# Side-chain replacements in a nanobody designed against Cas2

The target is the CRISPR-associated endoribonuclease Cas2 from unclassified candidate division Zixibacteria.

Target sequence: MYYLVSYDIADNKQRGRAAKILDDYGSRVQKSVFEIAGLSDEMWKNCLARLNKYVKLGDEDSIRIYLMCETCRGKVQVIGKGPAPMESPDVIII

Starting nanobody, numbered sequentially along the chain: EVQLVESGGGLVQPGGSLRLSCTASGMISSILWMGWYRQAPGNQRELAATIFIGGFTSYADSVKGRFTISRDKNTVYLQMNSLKPEDTAVYYCHLFEWIRGGDGGDYWGQGTQVTVSS

Modelled complex:
């Protein structure tokens, strides 16, 4: 599985909570954008449940969750110096 | 409040098929996942299949290749093929939704019996 999670949250405390939770499950690739790959069902459920429990959205806030196919993930390109797209979750190299 | 109504259970011979459905009603925000759990007599409830927000599906090893979970809006389906006596259980629909003014939550159906017997 591969997800892109993007959020637009006005309140600094709530935005910080979202980032802190997503850091436990994926890689931050832009200020408010995380890539999540290779989680078990239980880990993905835990991620979503923690966001649900601890992040309060204001009236104009949102979290966008995009499921991306494995082939489509392999075609992501980065212009500039941002992190490369996540590789296979079975391989984590320093 | 969300209510879940399952249907489609019954008695079937080994090798047969059944299709379960579960419709969620009430005030529902964003559904983070829906799924099917099952409980055989004397056993703990176990996960059979999950469909996540965005459409990603996952299956327990014991049903992989035989069961297919799908979703259309607020209705989730479980297509069960090549049924075995070991699949005999009460099947429960499960829904987890995003926060509605605070704490979102888990919702469970009342269960539908599936019996696979000669």
């Amino acid at each position: 599985m591969y997800y892109l999670v993007s959020y637009d949250i006005a309140d600094n405390k709530q935005r910080g909570r979202a980032a802190k939770i997503l850091d436990d499950y994926g890689s931050r690739v832009q200020k408010s954008v995380f890539e999540i790959a290779g989680l078990s069902d239980e880990m993905w459920k835990n991620c979503l449940a923690r966001l649900n429990k601890y992040v309060k959205l204001g009236d104009e806030d949102s979290i966008r969750i995009y499921l991306m196919c494995e082939t489509c993930r392999g075609k992501v390109q980065v212009i500039g110096k941002g992190p490369a797209p996540m590789e296979s979750p079975d391989v984590i190299i320093i | 409040e969300v209510q879940l109504v399952e249907s489609g259970g019954g008695l079937v011979q080994p090798g047969g098929s059944l299709r379960l459905s579960c419709t969620a009603s009430g005030m529902i925000s964003s559904i983070l996942w829906m799924g099917w759990y099952r409980q055989a007599p004397g056993n703990q409830r176990e996960l059979a299949a999950t469909i996540f927000i965005g459409g990603f599906t996952s299956y327990a090893d014991s049903v992989k290749g035989r069961f297919t979970i799908s979703r259309d809006k607020n209705t989730v389906y479980l297509q069960m093929n090549s049924l075995k006596p070991e699949d005999t259980a009460v099947y429960y629909c499960h829904l987890f939704e995003w926060i509605r003014g605070g704490d979102g939550g888990d919702y469970w159906g009342q269960g539908t019996q599936v019996t696979v017997s000669s």

All structures and effects on binding described here are computed estimates from structure prediction, and none has been measured.

## G55->D

The G55->D variant is predicted to bind far less tightly than the starting design. G55, in CDR2, only grazes target L67, and aspartate finds no stable partner. Nearby, binder I53 loses its backbone hydrogen bond to target Y3 and its packing against I65, suggesting that the loop needs glycine's small size or flexibility.

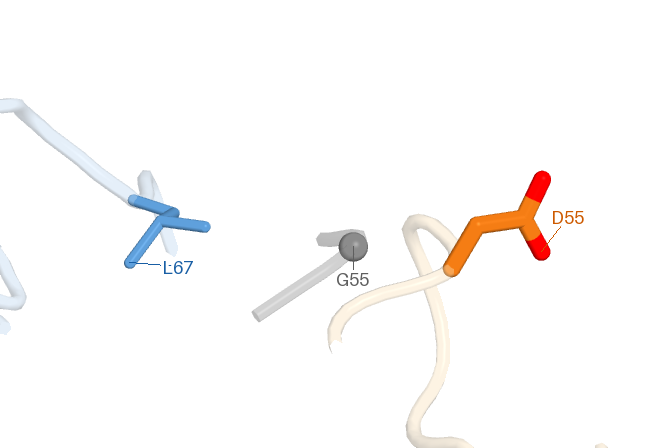
G55->D beside target L67, with the old side chain in gray, the new one in orange and target residues in blue. Here and below, any dashes link polar atoms that lie close in one sampled model; a bond that most other predictions lack is treated as absent in the text.

## W33->F

Placed in the starting design, W33->F appears highly unfavorable to predicted binding. W33, in CDR1, rests against the helical target residues K45 and L48, whereas the phenylalanine variant cannot be placed reliably on the target. An aromatic ring alone is evidently insufficient here.

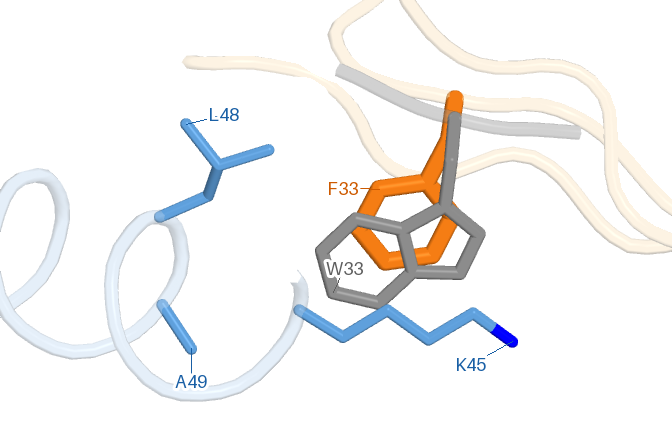
W33->F with target K45, L48 and A49.

## F96->M

If we introduce F96->M, we can expect looser binding. The CDR3 phenylalanine lies against target A49 and N52, while methionine merely brushes N52. Binder E97 and R100 gain hydrogen bonds to target N52 and G58, but I53 loses its hold on Y3 and I65. A flexible chain probably fills this space less well than a flat ring.

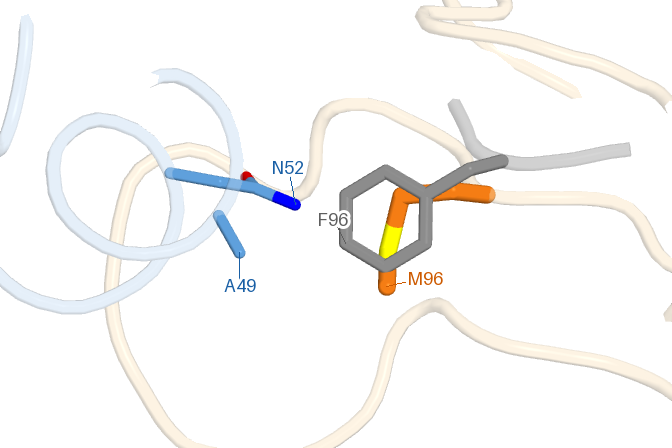
F96->M with target A49 and N52.

## G102->L

The G102->L variant probably binds much more loosely than the starting design. G102, in CDR3, has only marginal contact with target N52, yet leucine leaves the complex without a credible pose. So small a contact does not explain the result.

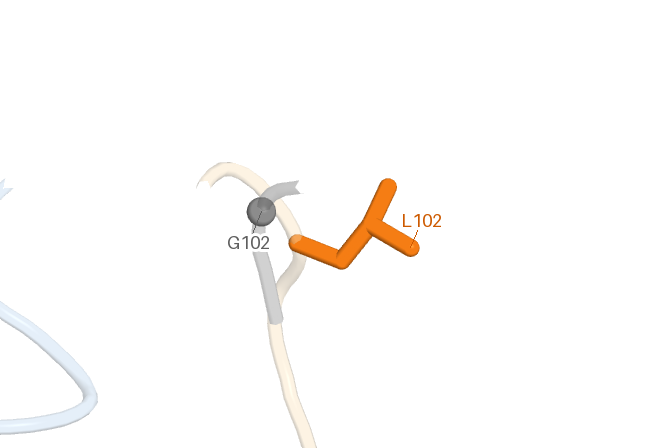
G102->L, with no target residue near enough to be drawn.

## W33->Y

Engineered into the starting design, W33->Y tightens predicted binding and is carried forward. Tyrosine keeps tryptophan's packing against target K45 and L48, while binder F96 loses its packing on N52, so the contacts do not account for the gain. Tyrosine and tryptophan both combine a ring with a polar group, which phenylalanine lacks. That combination may suit a surface made of a leucine and a lysine's charged tip and nonpolar stem.

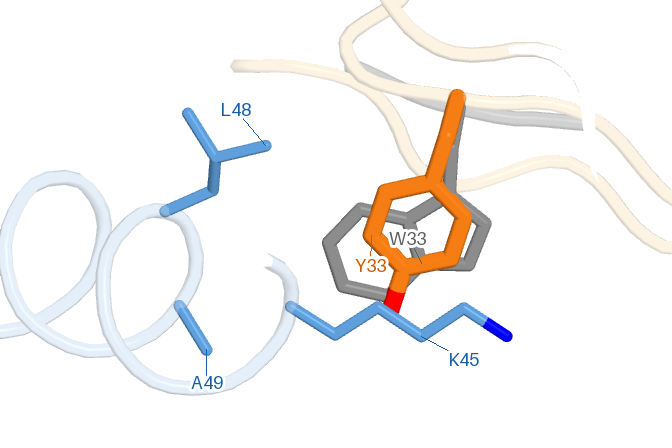
W33->Y with target K45, L48 and A49.

## Y33->R

The computed verdict on Y33->R is sharply reduced binding relative to the best design so far, which now carries Y33. The ring's packing against target K45 and L48 gives way to an uncertain pose. Arginine has no aromatic ring and may also be repelled by K45.

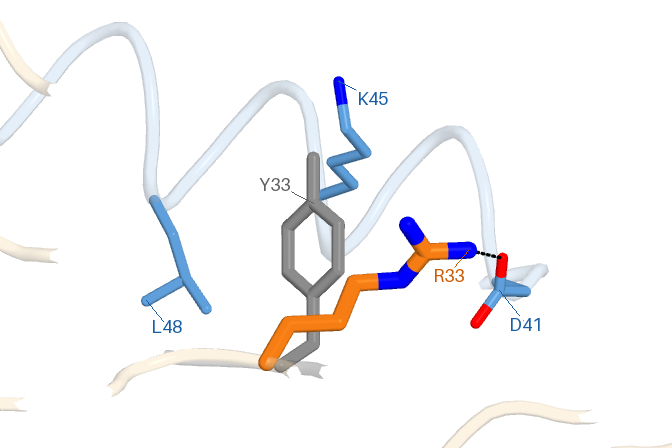
Y33->R with target D41, K45 and L48.

## Y33->N

The Y33->N variant is expected to bind far less tightly than the best design so far, and no dependable pose emerges. Asparagine can form hydrogen bonds, but is probably too short and polar to cover target K45 and L48 as tyrosine does.

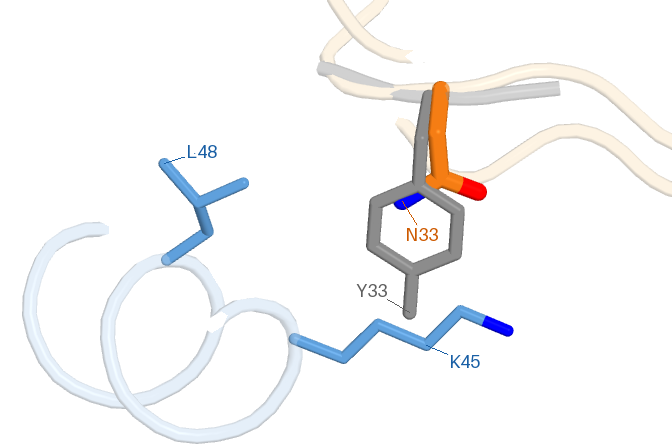
Y33->N, overlaid on the earlier design's pose, with target K45 and L48.

## F52->Y

In the model, F52->Y seems strongly unfavorable to binding. F52, in CDR2, packs against target D41, W44 and K45. Tyrosine keeps the W44 packing and hydrogen-bonds to D41, but no longer packs on D41 or K45. Binder I53 loses its contacts with Y3 and I65, and F56 its contact with Y3, although F96 gains L48 and N52. Accommodating the hydroxyl plausibly shifts CDR2 off the target's strands, at a cost the new bond cannot repay.

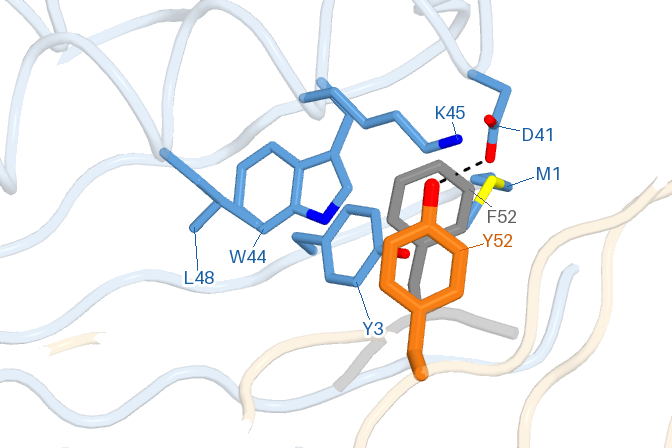
F52->Y with target M1, Y3, D41, W44, K45 and L48.

## Y33->D

With Y33->D, the prediction is much looser binding. Aspartate might in principle pair with target K45, but the variant has no well-defined pose. Opposite charge apparently cannot substitute for tyrosine's broad contact with K45 and L48.

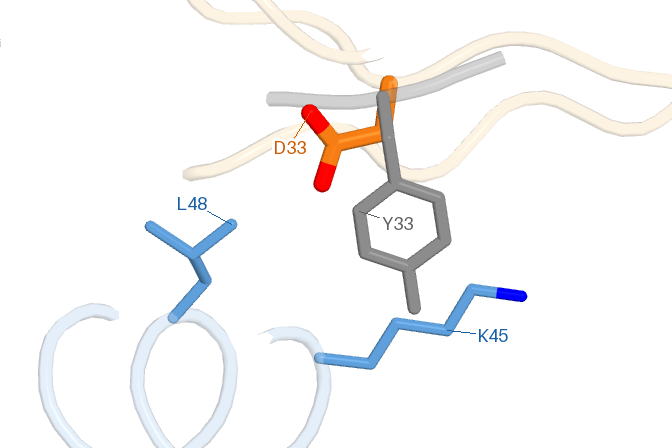
Y33->D, overlaid on the earlier design's pose, with target K45 and L48.

## I53->V

The I53->V variant is probably indistinguishable in predicted binding from the best design so far, which retains isoleucine. Both residues pack against target I65 and hydrogen-bond to Y3 through the backbone. Valine is similarly branched and nonpolar, so isoleucine's extra carbon seems dispensable.

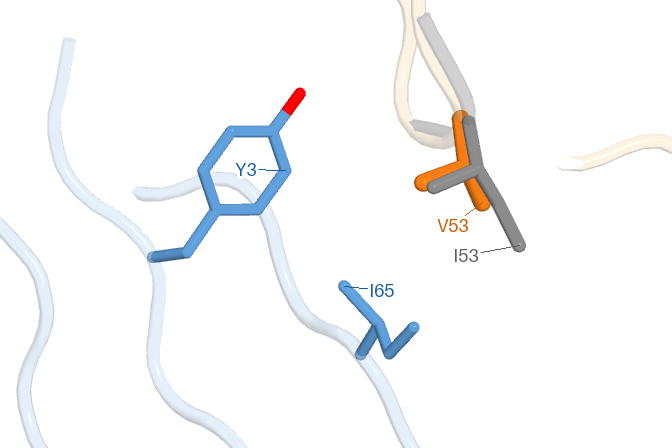
I53->V with target Y3 and I65.

## L32->N

Introduced into the best design so far, L32->N greatly loosens modelled binding. L32, in CDR1, makes a hydrophobic contact with target L48, whereas asparagine yields no trustworthy pose. The two side chains are roughly alike in shape, which points to the polar amide as a poor partner for L48.

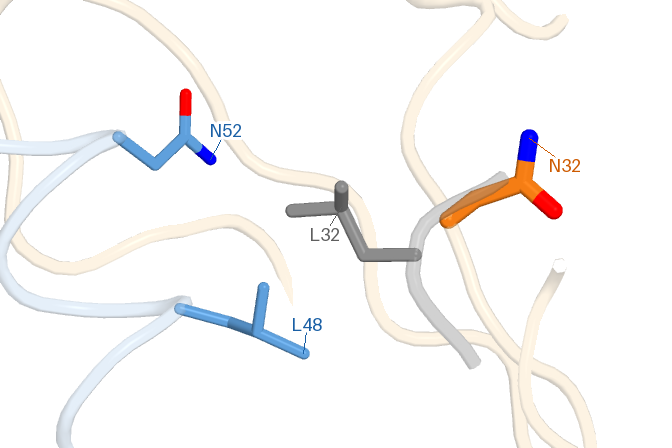
L32->N, overlaid on the earlier design's pose, with target L48 and N52.

## Y33->E

For Y33->E, the predicted verdict is greatly reduced binding. Glutamate reaches farther than aspartate, but the pose is again unresolved. Extra length on an acid does not appear to replace the ring that covers target K45 and L48.

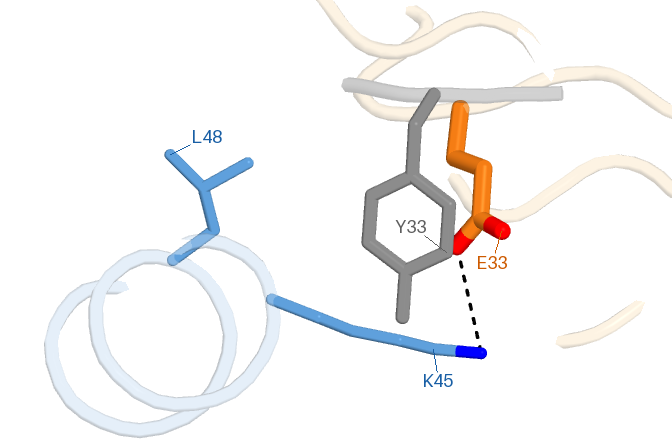
Y33->E with target K45 and L48.

## L32->I

The L32->I variant is computed to bind far less tightly than the best design so far. Leucine's packing against target L48 dwindles to a glancing contact. Binder F52 loses K45, and I53 loses Y3 and I65, despite new contacts from F96 to L48, R100 to D61 and G104 to N52. Position 32 therefore seems to need leucine's shape as well as its hydrophobicity, since isoleucine branches closer to the backbone.

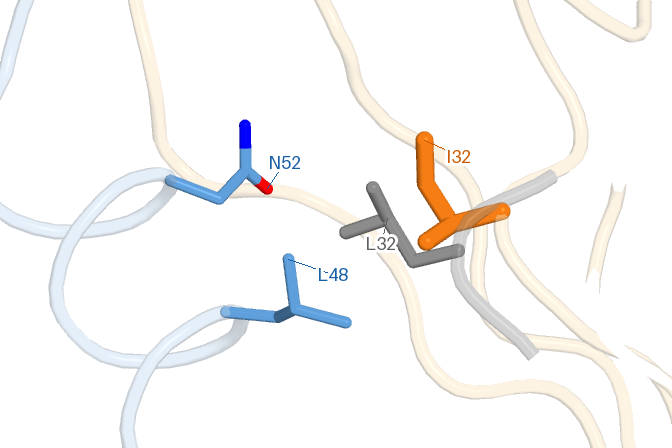
L32->I with target L48 and N52.

## G55->Y

It seems that G55->Y is very unfavorable to predicted binding. Tyrosine could conceivably enlarge glycine's faint contact with target L67, but the complex cannot be modelled with confidence. Both an acid and an aromatic fare poorly here, consistent with a loop that has little tolerance for a side chain.

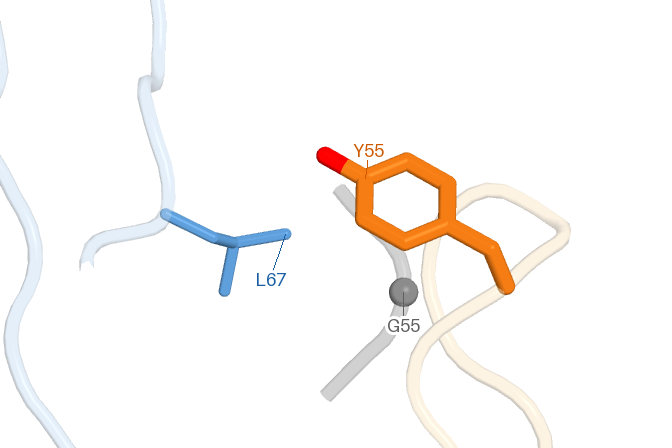
G55->Y with target L67.

## E97->Q

If we introduce E97->Q, the model gives tighter binding, and the replacement joins Y33 in the best design so far. E97, in CDR3, hydrogen-bonds to target N52 through its backbone. Glutamine only skims N52, while binder G104 gains a backbone bond to it. This exchange does not clearly explain the gain, though removing the charge may help the loop settle.

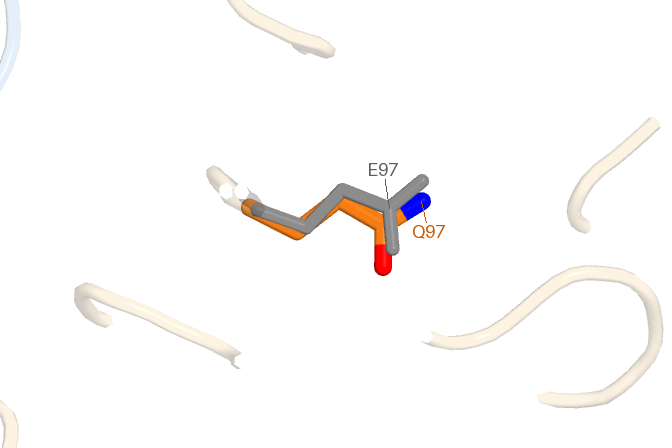
E97->Q, with no target residue within drawing range.

## G102->E

Predicted binding with G102->E is probably indistinguishable from that of the best design so far, and glycine stays. Glycine lightly touches target N52 and K53, glutamate only N52, and binder F96 regains its packing on N52. Position 102 thus need not be glycine. It may be exposed and prefer a polar residue to leucine, although leucine was tested in a different background.

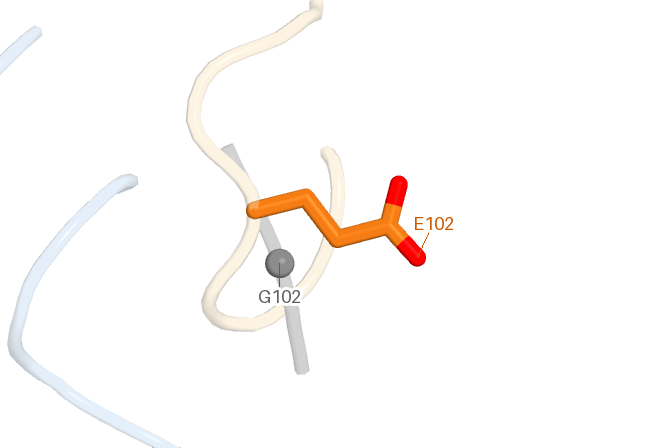
G102->E, with no target residue close enough to appear.

## F96->Y

Engineered into the best design so far, F96->Y is predicted to tighten binding, and it is kept alongside Y33 and Q97. Phenylalanine here packs only against target A49, whereas tyrosine also packs against N52 and hydrogen-bonds to it. Binder Q97 gains a backbone bond to N52 as G104 loses its own, and T50 loses its hydrogen bond and packing with K45. The likely advantage is that tyrosine keeps the ring methionine lacked while offering N52 a polar partner.

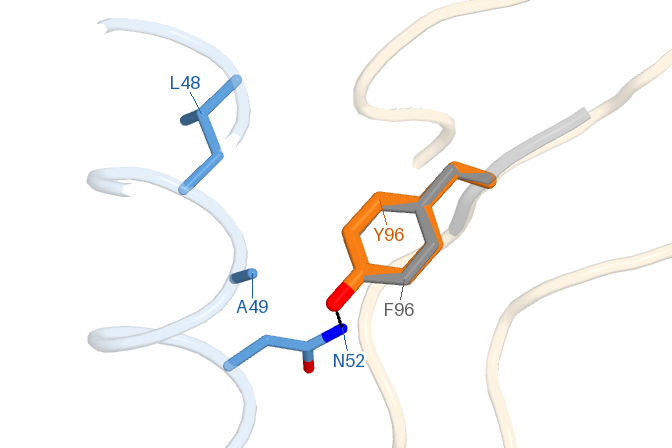
F96->Y with target L48, A49 and N52.

## F56->V

The modelled verdict on F56->V is much weaker binding. F56, in CDR2, spans target M1, Y3 and L67, but valine reaches only L67, and binder I53 loses its backbone bond to Y3. T50 recovers its K45 contacts and W98 gains target V55, without making up the loss. Valine is presumably too small to cover this nonpolar patch.

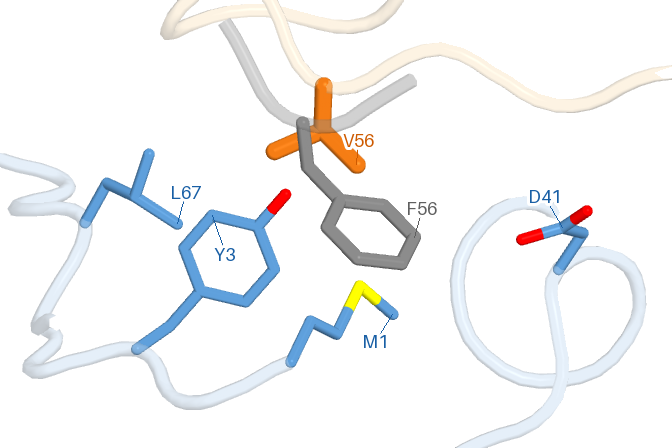
F56->V with target M1, Y3, D41 and L67.

## Q97->S

The Q97->S variant is expected to bind about as tightly as the best design so far, which keeps glutamine. Serine preserves the backbone hydrogen bond to target N52, although binder W98 loses its packing on I63. A bond made through the backbone plausibly allows either neutral polar side chain.

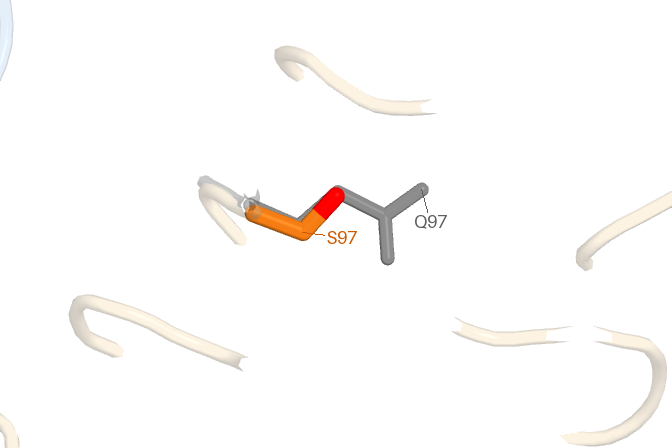
Q97->S, with no target residue near enough to be shown.

## The resulting design

The best design overall combines W33->Y, E97->Q and F96->Y. It has a confidently modelled interface and is predicted to bind far better than the starting nanobody.

Final sequence: EVQLVESGGGLVQPGGSLRLSCTASGMISSILYMGWYRQAPGNQRELAATIFIGGFTSYADSVKGRFTISRDKNTVYLQMNSLKPEDTAVYYCHLYQWIRGGDGGDYWGQGTQVTVSS

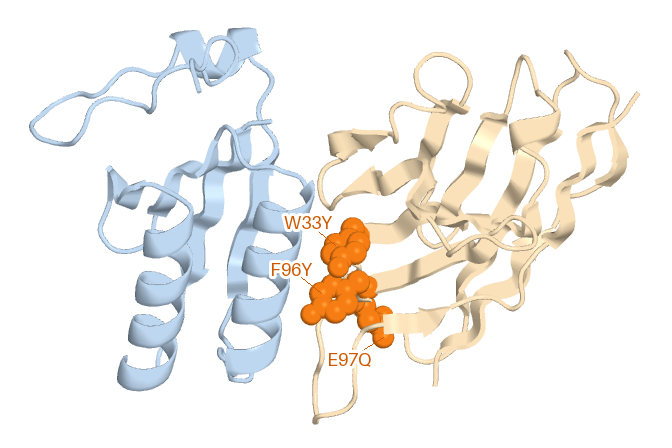
The final complex, with the target in pale blue, the binder in pale orange and side chains that differ from the start as orange spheres.

## What the predictions favor against Cas2

Along the target's helix, the predictions favor aromatic and hydrophobic coverage. Binder position 32 prefers leucine against L48, and position 33 a ring bearing a polar group against K45 and L48, with tyrosine ahead of tryptophan. Position 52 prefers phenylalanine against D41, W44 and K45, while position 96 prefers tyrosine against A49 and N52. The same added hydroxyl thus helps at 96 and hurts at 52.

On the target's strands, the favored arrangement has isoleucine or valine at binder position 53, glycine at 55 and the large ring of F56 over target M1, Y3 and L67. The backbone bond from I53 to Y3 disappears in several variants with weaker predicted binding and appears worth protecting.

Target N52 also hydrogen-bonds to the backbones of binder residues 97 and 99, with glutamine or serine suitable at 97. Binder W98 lies against target L51, N52, L57 and I63, and binder S58 hydrogen-bonds to D41, though neither was varied.

The predictions disfavor charged residues, asparagine or phenylalanine at binder position 33, asparagine or isoleucine at 32, aspartate or tyrosine at 55, valine at 56, methionine at 96 and leucine at 102. Added hydrogen bonds do not rescue variants that give up the packing and CDR2 contacts.